Side-chain swaps in a nanobody against 4a-hydroxytetrahydrobiopterin dehydratase

The starting design was a 125-residue nanobody that laid all three CDR loops across a mostly helical face of a bacterial 4a-hydroxytetrahydrobiopterin dehydratase. Every structure and outcome here was predicted, not measured. Numbering runs sequentially along each chain, without an antibody scheme.

Target: MLISPDEINKSLSNYGWKYNNNKITKSYSFNAYINGIDFVNRIAELAEKNNHHPDIYIGWCNVDISITSNDMGGVTTNCVNLGMGIDNIFEQIEQK

Starting nanobody: DVQLVESGGGLVQPGGSLRLSCAASGFSISRYTVGWFRQAPGKEREFIGAIMGVLNILYYADSEQGRFTISRDNSKNTLYLQMNSLRPEDTAVYYCAKILYYPEDYQGPEDIAYWGQGTLVTVSS

Backbone model:
Amino acid sequence: MLISPDEINKSLSNYGWKYNNNKITKSYSFNAYINGIDFVNRIAELAEKNNHHPDIYIGWCNVDISITSNDMGGVTTNCVNLGMGIDNIFEQIEQK
Amino acid sequence: DVQLVESGGGLVQPGGSLRLSCAASGFSISRYTVGWFRQAPGKEREFIGAIMGVLNILYYADSEQGRFTISRDNSKNTLYLQMNSLRPEDTAVYYCAKILYYPEDYQGPEDIAYWGQGTLVTVSS
Repeated sequence: MLISPDEINKSLSNYGWKYNNNKITKSYSFNAYINGIDFVNRIAELAEKNNHHPDIYIGWCNVDISITSNDMGGVTTNCVNLGMGIDNIFEQIEQK
Repeated sequence: DVQLVESGGGLVQPGGSLRLSCAASGFSISRYTVGWFRQAPGKEREFIGAIMGVLNILYYADSEQGRFTISRDNSKNTLYLQMNSLRPEDTAVYYCAKILYYPEDYQGPEDIAYWGQGTLVTVSS
């Protein structure tokens, strides 16, 4: 089910997710580069299980996530489900 | 720390009703997906339904027959399961869960971030 940009912004913007160019995006920061890699590896496991893969950009202690549904032509409820799952993974990563 | 505490279980006669509560702490149920599962003796844990909190969307298992209703009270950070027309086969331990990802194509407890301890519901004469 496709979700409108207005609903995405209303429901998700307070949690760091933004709607841009038919995608939802979020950036995550880390205290060490390796914590970002651990984060990405955990996301990969979730994506493989669910056959829904985000675009991932790995920078210096920073990971940018971008999610859409190419098959549905936009942001779906599954995209939001995946985004919340990625937020859950981030909360489980311990950083100091 | 994340905690999920179920309550409201007990003994009930067939045809009766019962409301279960799940008090959440350490996260907001208005943001994440939370749901109900159950495990009958000798069976695998079975999905009942969930709320995707951020979009306020309800999901029920395909096997659900409309006897159970999921709701929440965000001000109390509490999830509810209203069970009506109870049958002996509804006897199970009922669990609340914080769901990591709810895949529309899957059934069962895979991708659970945290489980509650469970509350026992016994439906018997």

In CDR1, R31 lay against target Y15 and paired with D87, close to the like charge of K26. In CDR2, V54 nestled among target S11, L12, Y15 and M84. From CDR3, K98 reached target N88 and E91, L100 and Y101 rested on the helices, and D111 formed a salt bridge with target K49. Each variant was made from the best design so far, the parent.

The predicted interaction between the target and the Y32E/A113G variant suffered badly. In the parent, Y32 leaned on target N88 and hydrogen-bonded to E91, while A113 in CDR3 only grazed target N88 and Q92. The variant had no reliable placement. A glutamate near target E91 may have been repelled, but neither swap was tested alone.

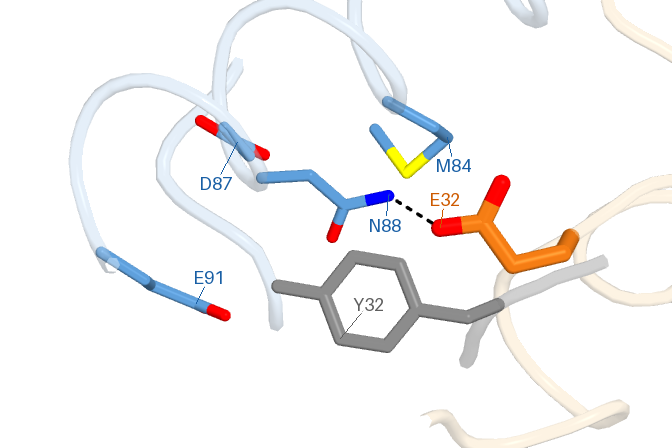
Y32E near target M84, D87, N88 and E91, with the old side chain gray, the new one orange and target residues blue. In every panel, a dashed line is a polar contact in that particular model; the text goes by what most predictions agree on, which may be fewer bonds.

L55S made for a much worse predicted binder. L55 in CDR2 had rested against target V80, and with serine the nanobody could not be placed with confidence. A small polar side chain probably could not replace that hydrophobic fit.

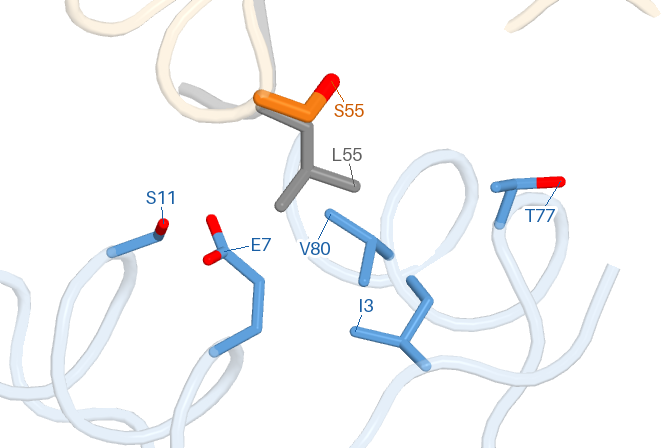
L55S overlaid on the parent's pose, with target I3, E7, S11, T77 and V80.

The L100F variant was modelled as a weaker binder than its parent. The leucine had lain against target G85 and N88, whereas the variant's position was uncertain. Glycine leaves a shallow hollow on a helix, which may suit leucine better than a rigid ring.

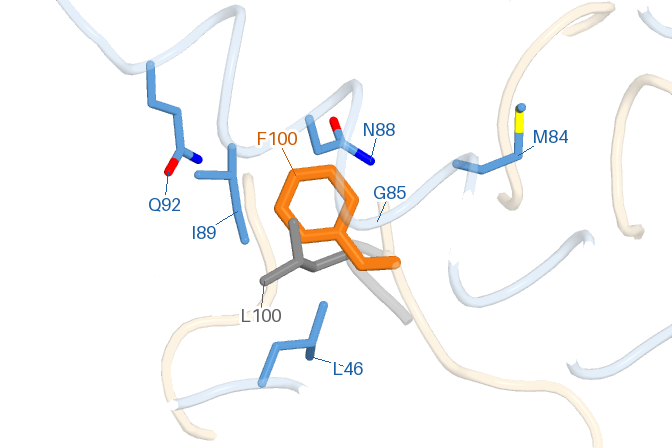
L100F overlaid on the parent's pose, with target L46, M84, G85, N88, I89 and Q92.

With Y106R, the nanobody was expected to bind more tightly, and this became the parent. Neither tyrosine nor arginine at this CDR3 position held a steady contact with the target, so the contacts did not explain the gain.

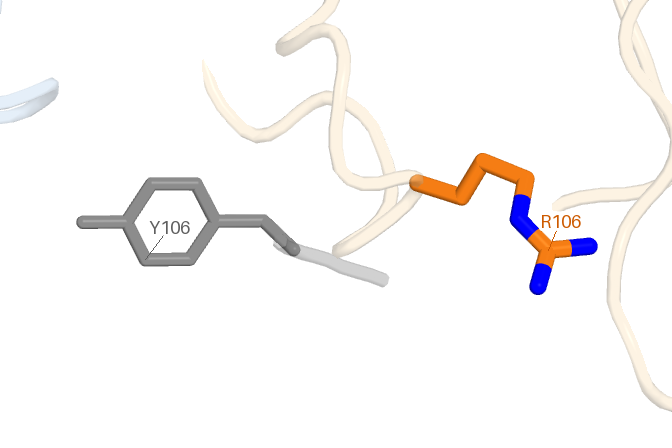
Y106R, with the old binder overlaid on the new pose and no target residue near enough to draw.

The M52F variant's computed affinity fell sharply. M52 in CDR2 had touched target N81, and the phenylalanine spread across T77, V80, N81 and M84. Elsewhere, however, binder E110 lost its salt bridge to target K49. The ring may have been too bulky to let the rest of the interface settle, despite its wider contact.

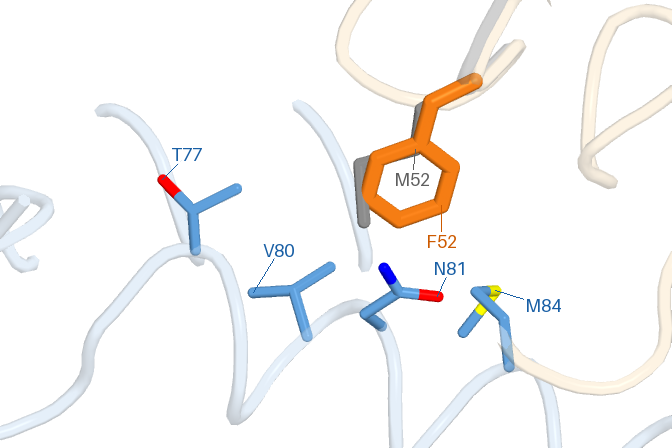
M52F beside target T77, V80, N81 and M84.

The L55P variant was dropped, being predicted to bind far worse. No dependable pose replaced the one in which leucine met target V80. Proline has less reach and restricts the backbone, and either could have hurt CDR2.

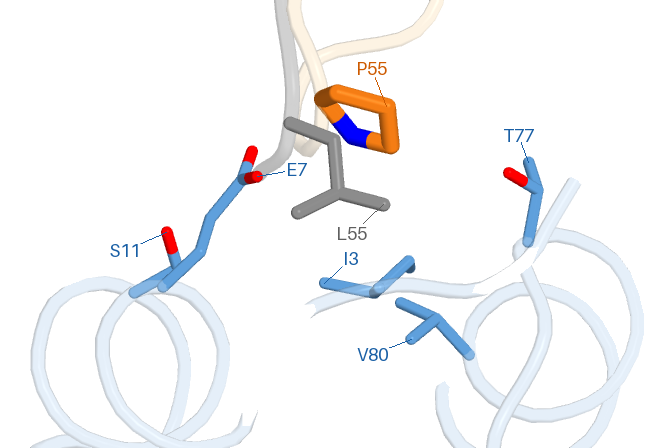
L55P with target I3, E7, S11, T77 and V80.

The modelled interaction suffered with Y101L. The tyrosine had spanned target L46, N50, N81 and L82 and hydrogen-bonded to N78. Leucine kept only L46 and N50, and the bridge from binder E110 to target K49 also went. The long aromatic side chain seemed necessary to reach both helical stretches.

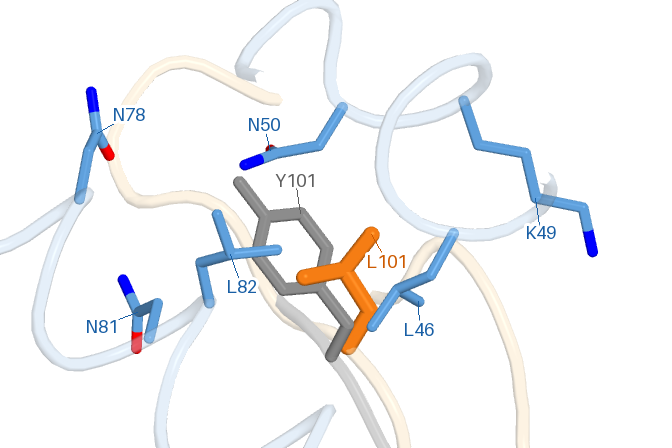
Y101L among target L46, K49, N50, N78, N81 and L82.

Y32R/L100V made for a far worse binder in the prediction. In the parent, Y32 lay along target D87, N88 and E91, hydrogen-bonding to the last, while L100 touched target L46, N88 and I89 and bonded to N88 through the backbone. The variant found no convincing seat. Losing the ring, shortening the leucine or both could have been responsible.

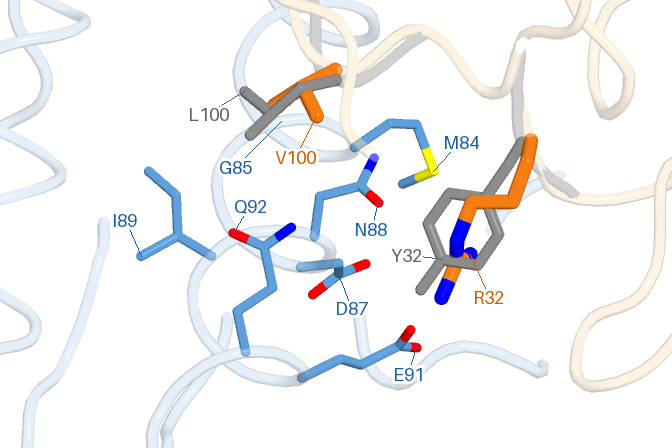
Y32R/L100V overlaid on the parent's pose, with target M84, G85, D87, N88, I89, E91 and Q92.

The L55W variant was computed to be much the weaker binder. Leucine's contact with target V80 gave way to an unresolved pose. Since serine, proline and tryptophan had all fared badly, the site appeared to need leucine's size and shape as well as its hydrophobicity.

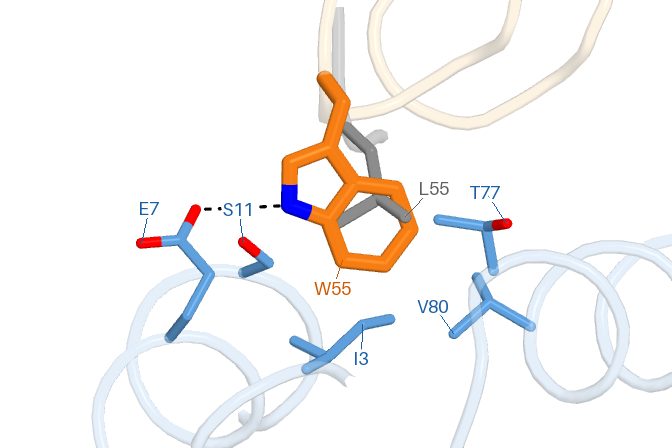
L55W with target I3, E7, S11, T77 and V80.

With M52L/Y101R, the nanobody was expected to bind far less tightly. Both original residues had touched target N81, with Y101 also covering target L46, N50 and L82, and the variant could not be reliably positioned. I suspected the charged arginine beside those leucines, though the paired swaps left that open.

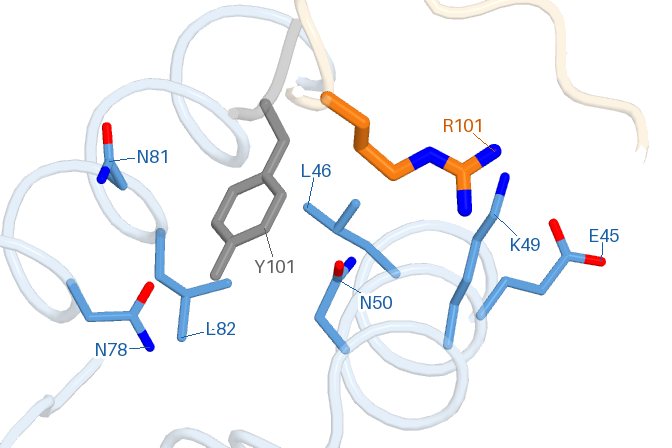
Y101R overlaid on the parent's pose, with target E45, L46, K49, N50, N78, N81 and L82.

The L100Y variant's predicted affinity decreased. Tyrosine still touched target N88 and gained a hydrogen bond to Q92, but gave up the leucine's contacts with target L46 and I89. Binder Y101 also came off target L46, and binder E110 lost its bridge to K49. As with phenylalanine, a ring seemed to fit this hollow poorly.

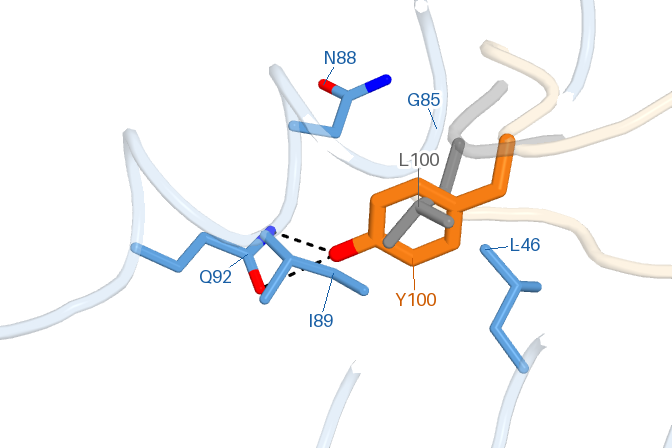
L100Y among target L46, G85, N88, I89 and Q92.

The D111W variant was set aside as a worse predicted binder. The aspartate had paired with target K49, whereas tryptophan made no lasting contact, and the pose shifted. Binder T33, M52 and Y101 gained contacts with target N81, T77 and N78 respectively, while binder Y32 left target D87 and N88. That rearrangement may have mattered more than the lost charge.

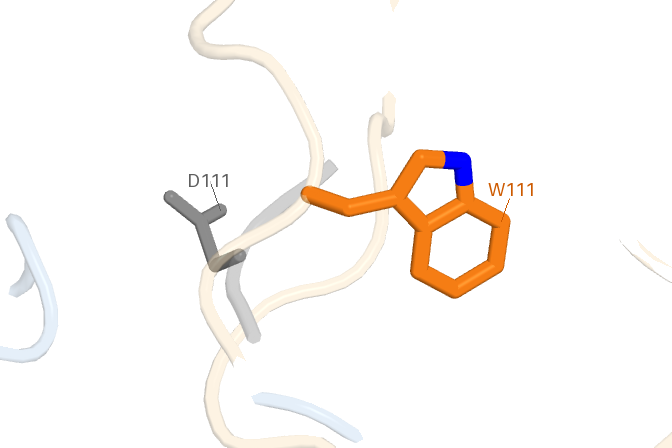
D111W, with the old binder overlaid on the new pose and no target residue near enough to draw.

The computed interaction suffered with Y59F. The CDR2 tyrosine had only brushed target N81, and phenylalanine held no steady contact. The missing hydroxyl suggested a polar role, although so faint a contact explained little.

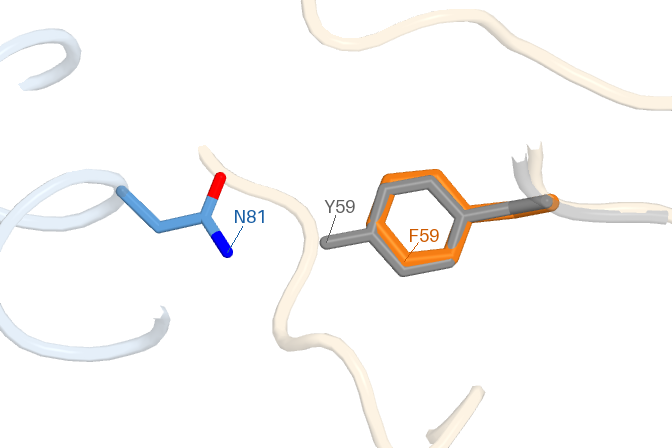
Y59F beside target N81.

M52L/P103N made for a far better predicted binder and became the parent. Where methionine had pressed on target N81, L52 just skimmed T77, V80, N81 and M84. In CDR3, P103 had scarcely reached target N50 and N78, whereas N103 hydrogen-bonded to N50. Binder Y59 gained a hydrogen bond to target N81, and binder E110 settled against target N50. In exchange, binder Y102 lost its backbone bond to N81, and binder D111 stopped packing against target K49 while keeping the salt bridge. An amide plausibly suited this asparagine-rich patch, but neither swap could be credited alone.

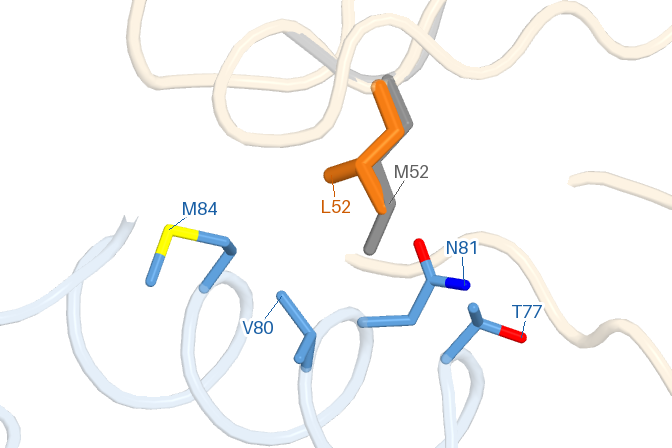
M52L beside target T77, V80, N81 and M84.

The D111K variant, built from that parent, was modelled as the stronger binder and carried forward. It gave up the salt bridge to target K49, the new lysine found no steady partner, and binder L100 lost touch with target L46. These contacts did not account for the gain, but the aspartate's bridge was evidently dispensable in this parent.

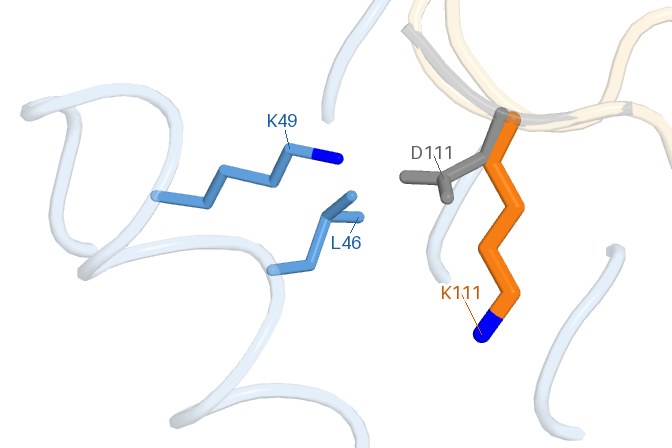
D111K with target L46 and K49.

With T33I, the nanobody was expected to bind less tightly. The CDR1 threonine had lightly touched target N81, and isoleucine packed against it. A larger nonpolar group may have crowded an amide that already served as a hydrogen-bond partner for binder Y59.

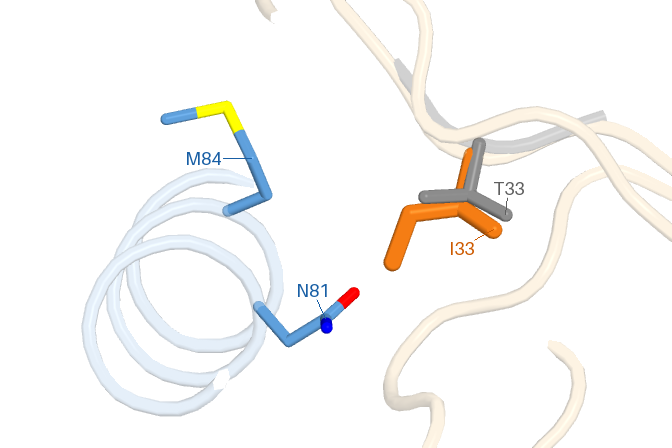
T33I beside target N81 and M84.

The L100V/Y101Q variant's predicted affinity dropped steeply. L100 had covered target G85, N88 and I89, and Y101 had covered target L46, N50, N81 and L82. No trustworthy pose remained. Both swaps removed hydrophobic surface from the middle of the interface, a likely cause, though their shares could not be separated.

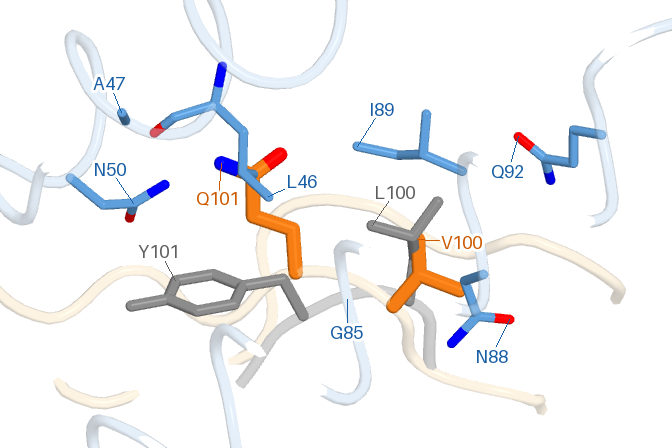
L100V/Y101Q overlaid on the parent's pose, with target L46, A47, N50, G85, N88, I89 and Q92.

The best design overall was M52L/P103N/Y106R/D111K, predicted to bind far better than the start and with a confidently modelled interface. In this complex, binder R106 hydrogen-bonded to the backbone of target K49.

Final nanobody: DVQLVESGGGLVQPGGSLRLSCAASGFSISRYTVGWFRQAPGKEREFIGAILGVLNILYYADSEQGRFTISRDNSKNTLYLQMNSLRPEDTAVYYCAKILYYNEDRQGPEKIAYWGQGTLVTVSS

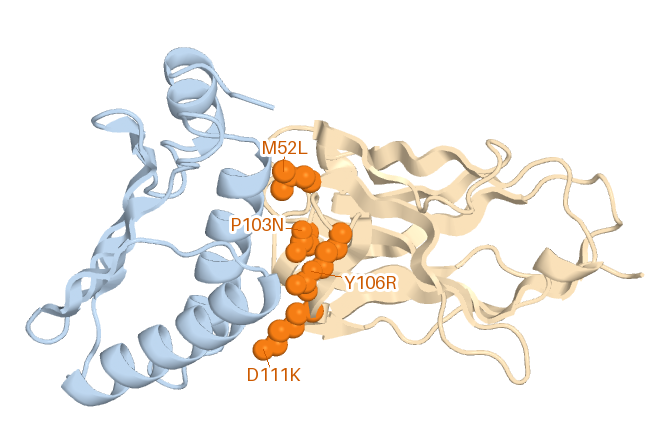
The final complex, with the target pale blue, the binder pale orange and side chains that differ from the start as orange spheres.

The predictions favored a closely fitted core on the binder: leucine at 55 against target V80, leucine at 100 over target G85 and I89, and tyrosine at 101 reaching from target L46 to L82. Binder Y32 lay against target E91 and was only ever replaced in double swaps, both unfavorable. Binder R31, V54, K98 and E104 also carried contacts but were never varied.

Around that core, the favored design offered polar partners, with Y59 for target N81, N103 for target N50, and R106 and E110 for target K49. It had a lightly touching leucine at 52, kept threonine at 33 and took lysine at 111. The predictions argued against aromatic rings at 52, 100 and 111, against serine, proline or tryptophan at 55, against isoleucine at 33, and against removing the ring at 101 or the hydroxyl at 59.